Designing a minibinder against a UbiC transcription regulator-associated protein from Bacilli

Target sequence: MLNSSFWDKEDSKFRLNNYNGLSQDFKNDDRKLTSQIIQFAVEFPEAEIAERLQVEVTAPVYKIIRLRLLDEKPYVLEHTYMPCDLVPGLDESILLQSIYAYLWDELNLKFAGSYRHITAEKPDEYDQNYLACQETDPILQVEQVVYLETGRPIEYSRSRNRFDTRGYSLLDVKNI

Starting binder: SEEEKEAKELAEELKRAIEKLEEKMKKSGNKSGEERYIKLGKEVIEKYPGNIKKLESVLDVMLRFL

All structures and binding outcomes here are computed predictions, with no measured affinities behind them.

Round 1 makes the binder change p.Arg36Thr, which leaves predicted binding about the same. Arg36, in the binder's second helix, lies along target Phe40, Ala41 and Val42, hydrogen-bonds to the Phe40 backbone and forms a salt bridge with target Glu92. The shorter threonine only grazes that strand, while binder Ser32 gains contact with Phe40. Arginine's polar bonds seem to bring little net benefit, and the starting design is kept.

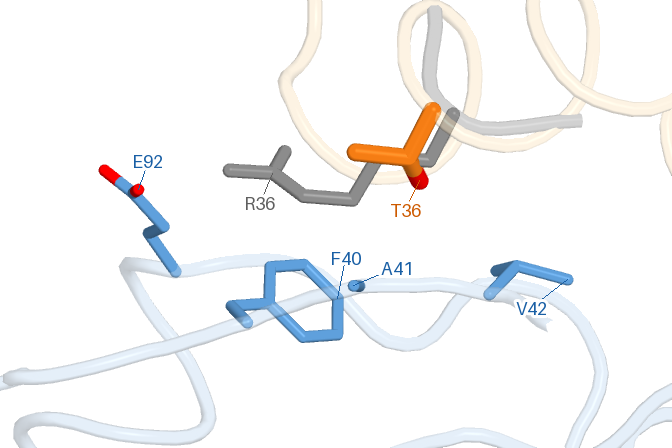
The p.Arg36Thr change beside target Phe40, Ala41, Val42 and Glu92, with the old side chain gray, the new one orange and target residues blue. Dashes in these pictures mark polar contacts in a single prediction; the text goes by what most predictions agree on, which may be fewer bonds.

Round 2 tries p.Arg36Tyr, and the predicted effect is negative. Tyrosine touches target Phe40 and Val42 and hydrogen-bonds to Glu92, but loses Ala41 and the backbone bond. Since threonine gives up more at no cost, lost contacts are a poor explanation; the rigid ring may fit awkwardly. Arg36 stays.

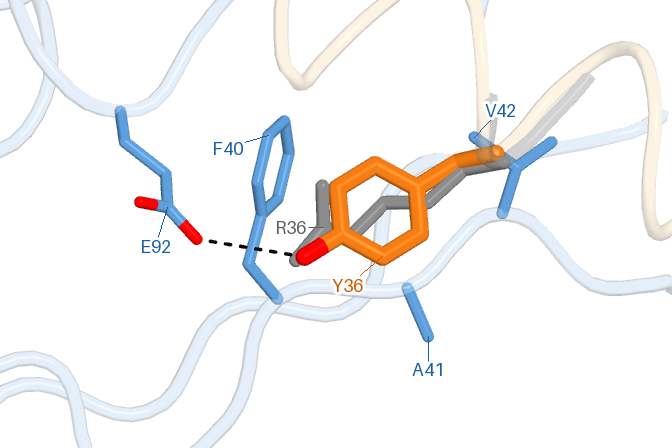
The p.Arg36Tyr change with target Phe40, Ala41, Val42 and Glu92.

In round 3, p.Lys54His with p.Phe65Leu, both in the third helix, scores below the starting design. Histidine keeps lysine's contacts with target Phe44 and Thr58, but leucine loses the ring's contact with target Pro88. Binder Ser32 also lets go of Glu92, and Arg36 loses its backbone bond. Either change could be responsible, and neither is kept.

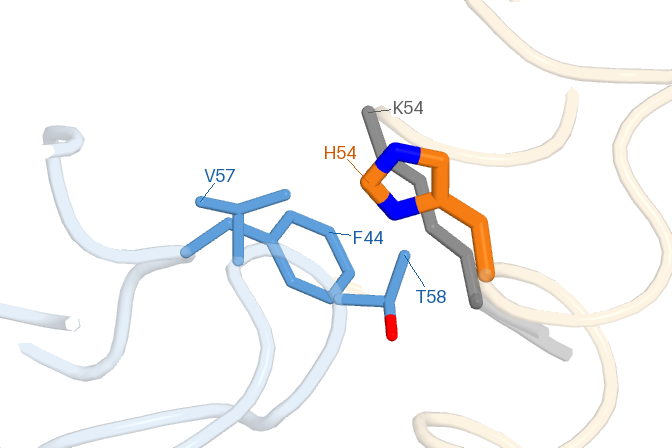
The p.Lys54His change with target Phe44, Val57 and Thr58.

Round 4 pairs p.Lys54Gln with p.Phe65Tyr and is predicted to impair binding. Glutamine still meets target Phe44 and Thr58. Tyrosine touches target Pro88 and Gly89 and adds hydrogen bonds to Tyr62 and the Gly89 backbone, while binder Ser32 loses its bond to the Glu92 backbone. New hydrogen bonds evidently guarantee nothing, and the pair is dropped.

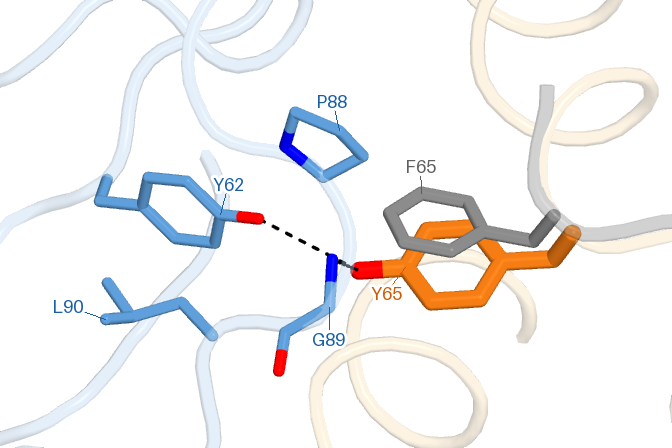
The p.Phe65Tyr change with target Tyr62, Pro88, Gly89 and Leu90.

Round 5 combines p.Asn30Lys and p.Gly33Ala, with essentially no predicted effect. Neither residue at loop position 30 holds on to the target. At the start of the second helix, alanine, like glycine, only skims target Leu90 and Asp91. Binder Val61 loses target Asp85 without apparent cost, and the starting design stands.

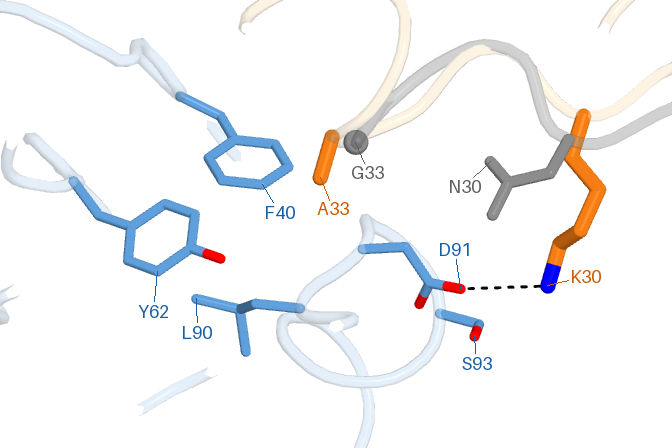
The p.Gly33Ala and p.Asn30Lys changes with target Phe40, Tyr62, Leu90, Asp91 and Ser93.

In round 6, p.Gly33His and p.Val61Ile together score level with the starting design. Histidine reaches target Gly89, but isoleucine, in the third helix, retains only Pro60 from valine's patch of Pro60, Cys84 and Asp85. Binder Phe65 also leaves Pro88. Gains and losses may cancel, and neither change is carried forward.

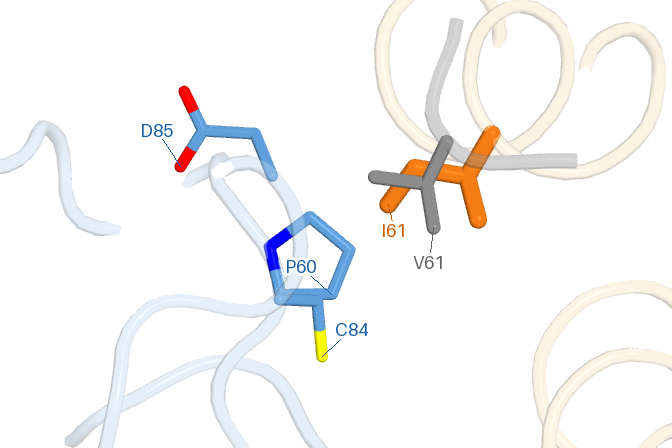
The p.Val61Ile change with target Pro60, Cys84 and Asp85.

Round 7 introduces p.Arg36Glu, which is predicted to improve binding. Glutamate rests against target Ala41 and Val42, giving up the Phe40 backbone bond and the Glu92 salt bridge. Meanwhile binder Ser32 touches Phe40 and hydrogen-bonds to target Asp91 through both backbone and side chain. A charge reversal near acidic residues looks unpromising, but it may let the binder's loop settle better: neither threonine nor tyrosine brings those Asp91 bonds. This becomes the best design so far.

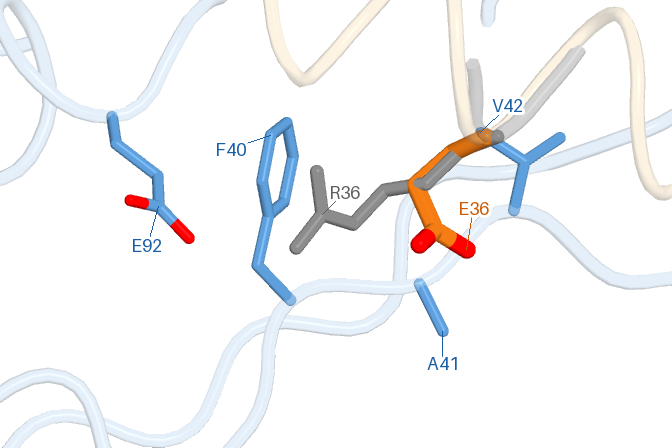
The p.Arg36Glu change with target Phe40, Ala41, Val42 and Glu92.

Round 8 adds p.Lys31Arg and p.Lys54Leu, and is expected to hurt binding badly. Beforehand, loop residue Lys31 only brushes target Asp91, while Lys54 lies against Phe44 and Thr58. The variant cannot be placed reliably on the target, so there are no new contacts to interpret. Both changes are discarded.

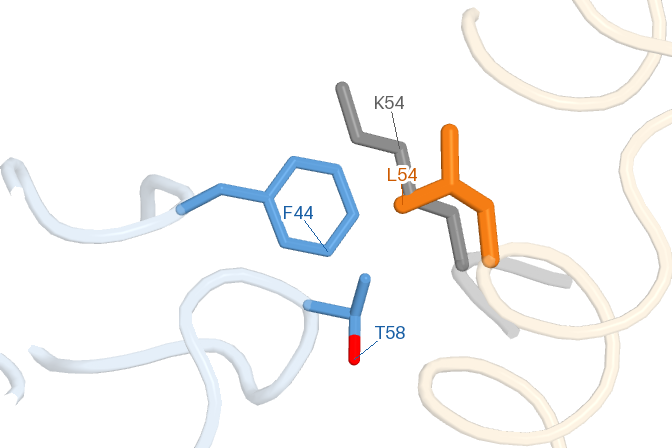
The p.Lys54Leu change with target Phe44 and Thr58.

Round 9, p.Lys53Thr with p.Lys54Leu, scores far below the best design so far. Both lysines normally touch target Thr58, and without them the binding arrangement is uncertain. Leu54, shared with the previous round, is a suspect: its branched side chain may be a poor substitute for lysine's flexible stem and charged tip. The lysines stay.

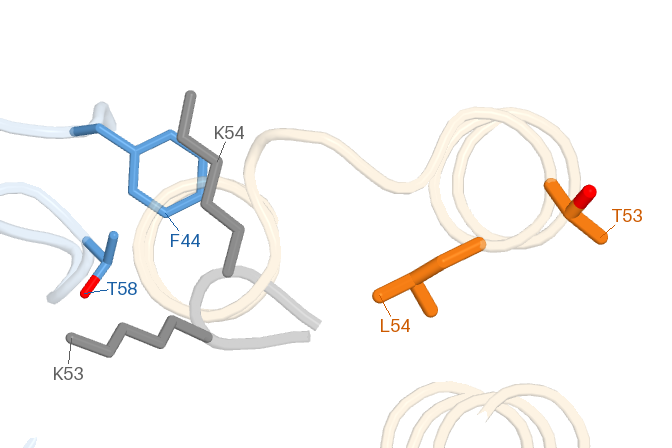
The p.Lys54Leu and p.Lys53Thr changes laid onto the earlier design's pose, with target Phe44 and Thr58.

For round 10, p.Ser32Lys with p.Lys54Phe, the predicted effect is strongly negative. No dependable complex emerges. Lysine removes the small hydroxyl side chain from a loop position that bonds to target Asp91 and Glu92, while phenylalanine puts a bulky ring where Lys54 meets Phe44. Either could disrupt the fit, and both are rejected.

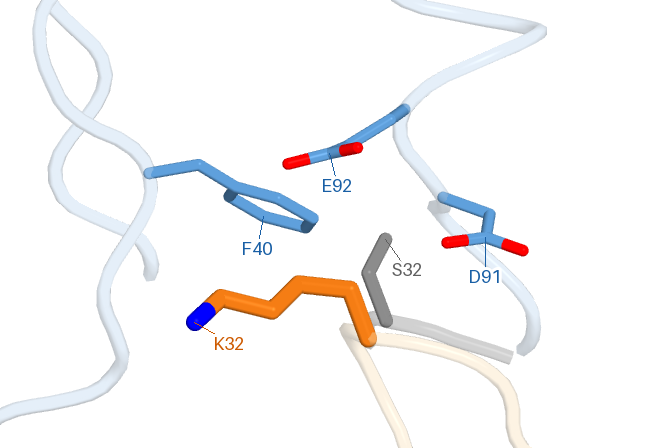
The p.Ser32Lys change with target Phe40, Asp91 and Glu92.

Round 11 tests p.Arg64Asn alone, and predicted binding hardly moves. Arg64, near the end of the third helix, touches target Asp85 and hydrogen-bonds to its backbone, whereas asparagine makes no lasting contact. That bond appears dispensable, perhaps because water can readily replace it. With nothing gained, Arg64 remains.

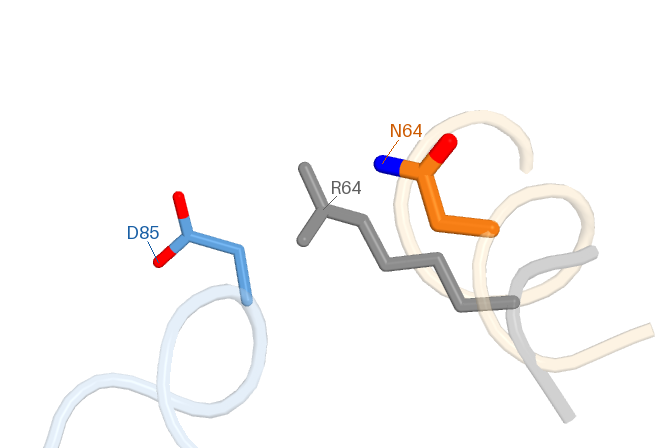
The p.Arg64Asn change with target Asp85.

In round 12, p.Glu36Trp with p.Leu40Met is predicted to impair binding severely. These positions lie a helical turn apart, with Glu36 over target Ala41 and Val42, and Leu40 over Val42, Glu43 and Phe44. The variant has no trustworthy placement. Tryptophan recalls the unfavorable ring in round 2, but methionine may share the blame. Neither is kept.

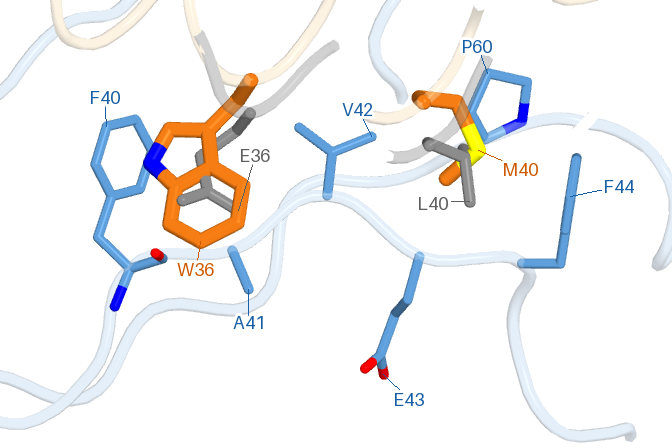
The p.Leu40Met and p.Glu36Trp changes with target Phe40 through Phe44 and Pro60.

Round 13 brings p.Val44Thr and p.Arg64Met, and scores above the best design so far. Threonine, in the second helix, keeps valine's contact with target Phe44. Methionine gives up the backbone bond to target Asp85 but still touches that residue and reaches Pro88, a suitable partner for a nonpolar chain. Binder Leu40 also gains Pro60, and binder Tyr48 gains Phe44. Broader nonpolar contact may explain the result, though neither change can be credited alone. Both join Glu36.

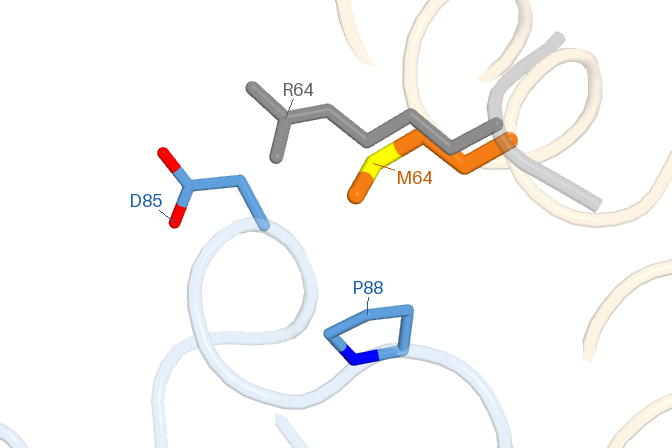
The p.Arg64Met change with target Asp85 and Pro88.

Round 14 makes p.Gly33Ala and p.Phe65Arg, a pair expected to help binding. Alanine trades glycine's backbone bond with target Asp91 for contact with Phe40, which binder Glu36 now touches too. Phe65 by this stage rests on target Gly89; arginine keeps that contact and hydrogen-bonds to the backbone of Pro88 and Leu90. Its long side chain is well suited to reaching a loop's carbonyl oxygens. These gains seem to outweigh binder Ser32 losing Phe40 and its backbone bonds with Asp91 and Glu92. Ala33 appears in the neutral round 5, hinting that Arg65 matters more, but the surrounding sequence differs. Both are carried forward.

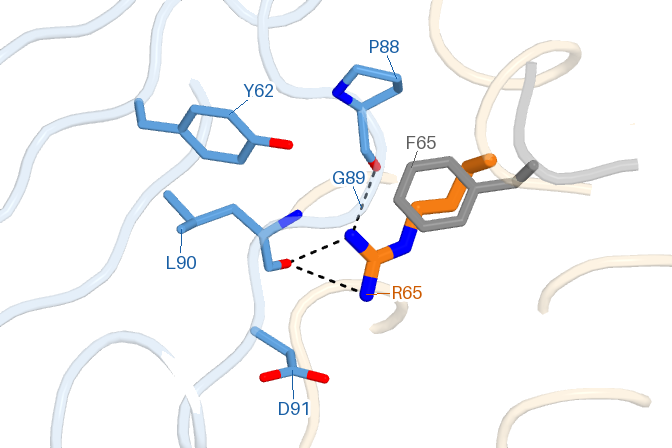
The p.Phe65Arg change with target Tyr62, Pro88, Gly89, Leu90 and Asp91.

With p.Lys31Thr in round 15, predicted binding is practically unchanged. Neither side chain makes a persistent target contact from this loop position, which probably explains the indifference. Lys31 is retained.

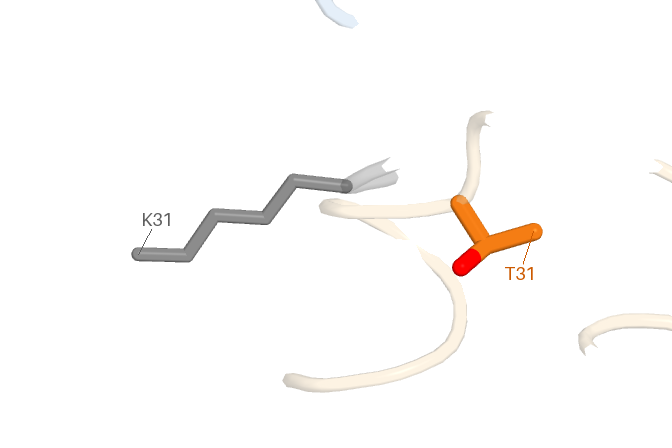
The p.Lys31Thr change, with no target residue close enough to be drawn.

Round 16 combines p.Lys54Glu and p.Val61Phe, scoring far below the best design so far. Glutamate still touches target Phe44 and Thr58, while phenylalanine keeps Pro60 and Asp85 but loses Cys84. Binder Thr44 and Tyr48 both leave target Phe44, and Met64 leaves Pro88. The larger ring may wedge the surfaces apart, and a negative charge may suit this acidic target poorly. The pair is set aside.

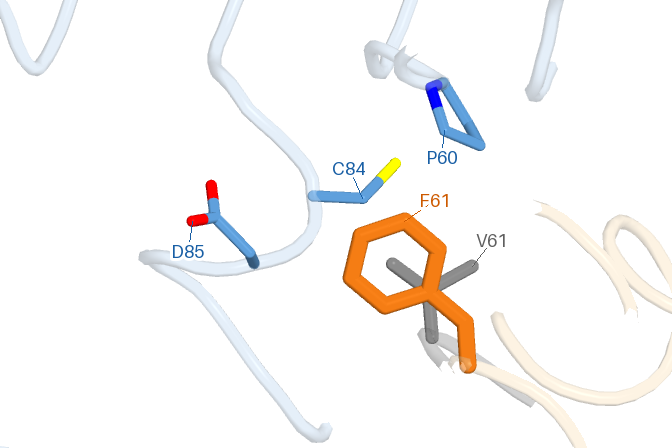
The p.Val61Phe change with target Pro60, Cys84 and Asp85.

In round 17, p.Lys31Leu with p.Val61Met has a large negative predicted effect. Position 31 remains out of steady contact. Methionine keeps target Pro60 and Cys84, extends to Val42 and loses Asp85, while binder Arg65 slips off Gly89. Because position 31 tolerates threonine, Met61 is the likelier cause, perhaps being too long for the site. Neither change is adopted.

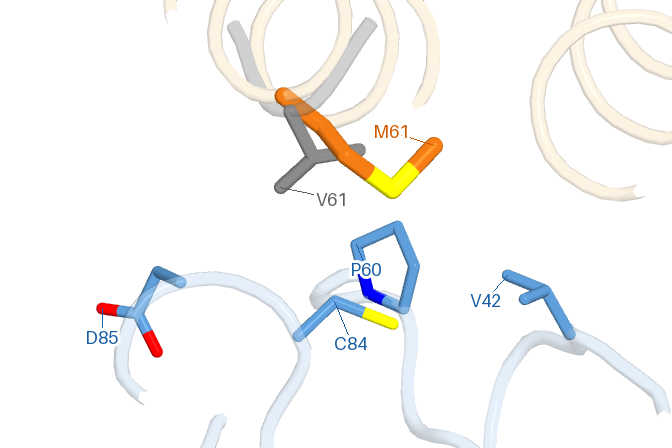
The p.Val61Met change with target Val42, Pro60, Cys84 and Asp85.

Round 18 tries p.Leu40Glu, which is expected to hurt binding greatly. Leucine sits against target Val42, Glu43, Phe44 and Pro60, whereas the glutamate variant yields no reliable complex. Burying a carboxylate on this mostly nonpolar patch, beside another glutamate, is probably costly. Leu40 stays.

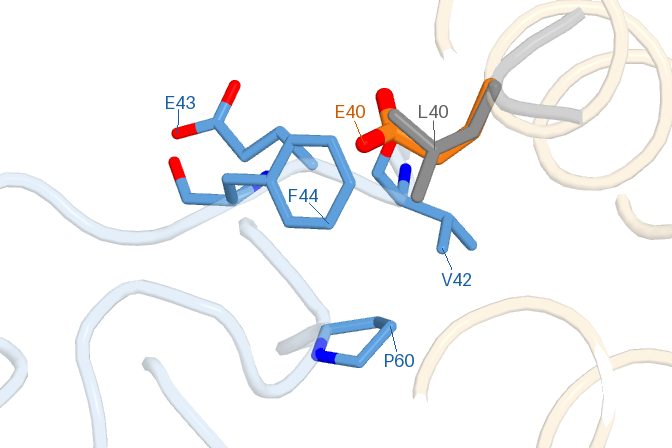
The p.Leu40Glu change laid onto the earlier design's pose, with target Val42, Glu43, Phe44 and Pro60.

The best design overall comes from round 14 and carries p.Gly33Ala, p.Arg36Glu, p.Val44Thr, p.Arg64Met and p.Phe65Arg. It scores far above the starting design, and its interface is predicted with confidence.

Final binder: SEEEKEAKELAEELKRAIEKLEEKMKKSGNKSAEEEYIKLGKETIEKYPGNIKKLESVLDVMLMRL

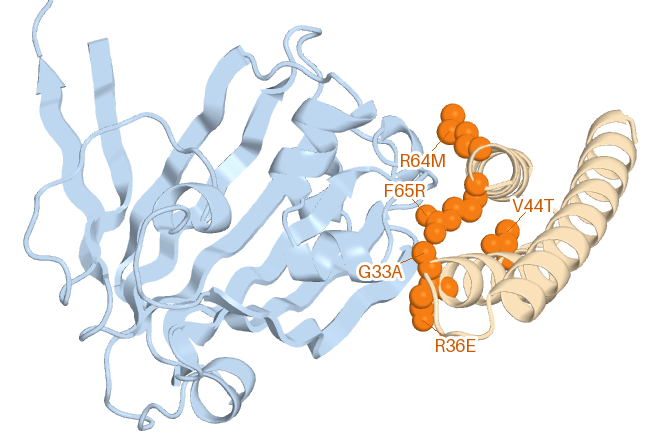
The whole final complex, with the target pale blue, the binder pale orange and side chains that differ from the start as orange spheres.

For this target, the predictions favor close, moderately sized side chains over Val42, Phe44, Pro60 and Cys84. Binder Leu40 is central and should stay nonpolar. Position 61 suits compact valine, with isoleucine tolerated in one pairing. Binder Tyr37 touches target Val42 and Cys84 and hydrogen-bonds to Tyr62, Ser57 bonds to the Thr58 backbone, and Thr44, Tyr48 and Val58 gather around target Phe44. Of these, only position 44 is varied, so their individual importance is untested.

Around that center, the predictions prefer glutamate at binder position 36, with alanine at 33, against the target's Phe40 strand. They favor nonpolar Met64 beside target Pro88 and a long hydrogen-bond donor, Arg65, at the backbone of that loop, although each arrives with a partner change. Binder Lys53 and Lys54 are best left against target Thr58: every variant replacing Lys54 scores lower, though always with another change present. The predictions argue against an acidic residue at 40, aromatic rings at 36 and, less certainly, phenylalanine or methionine at 61, while the tested changes at loop positions 30 and 31 offer no gain.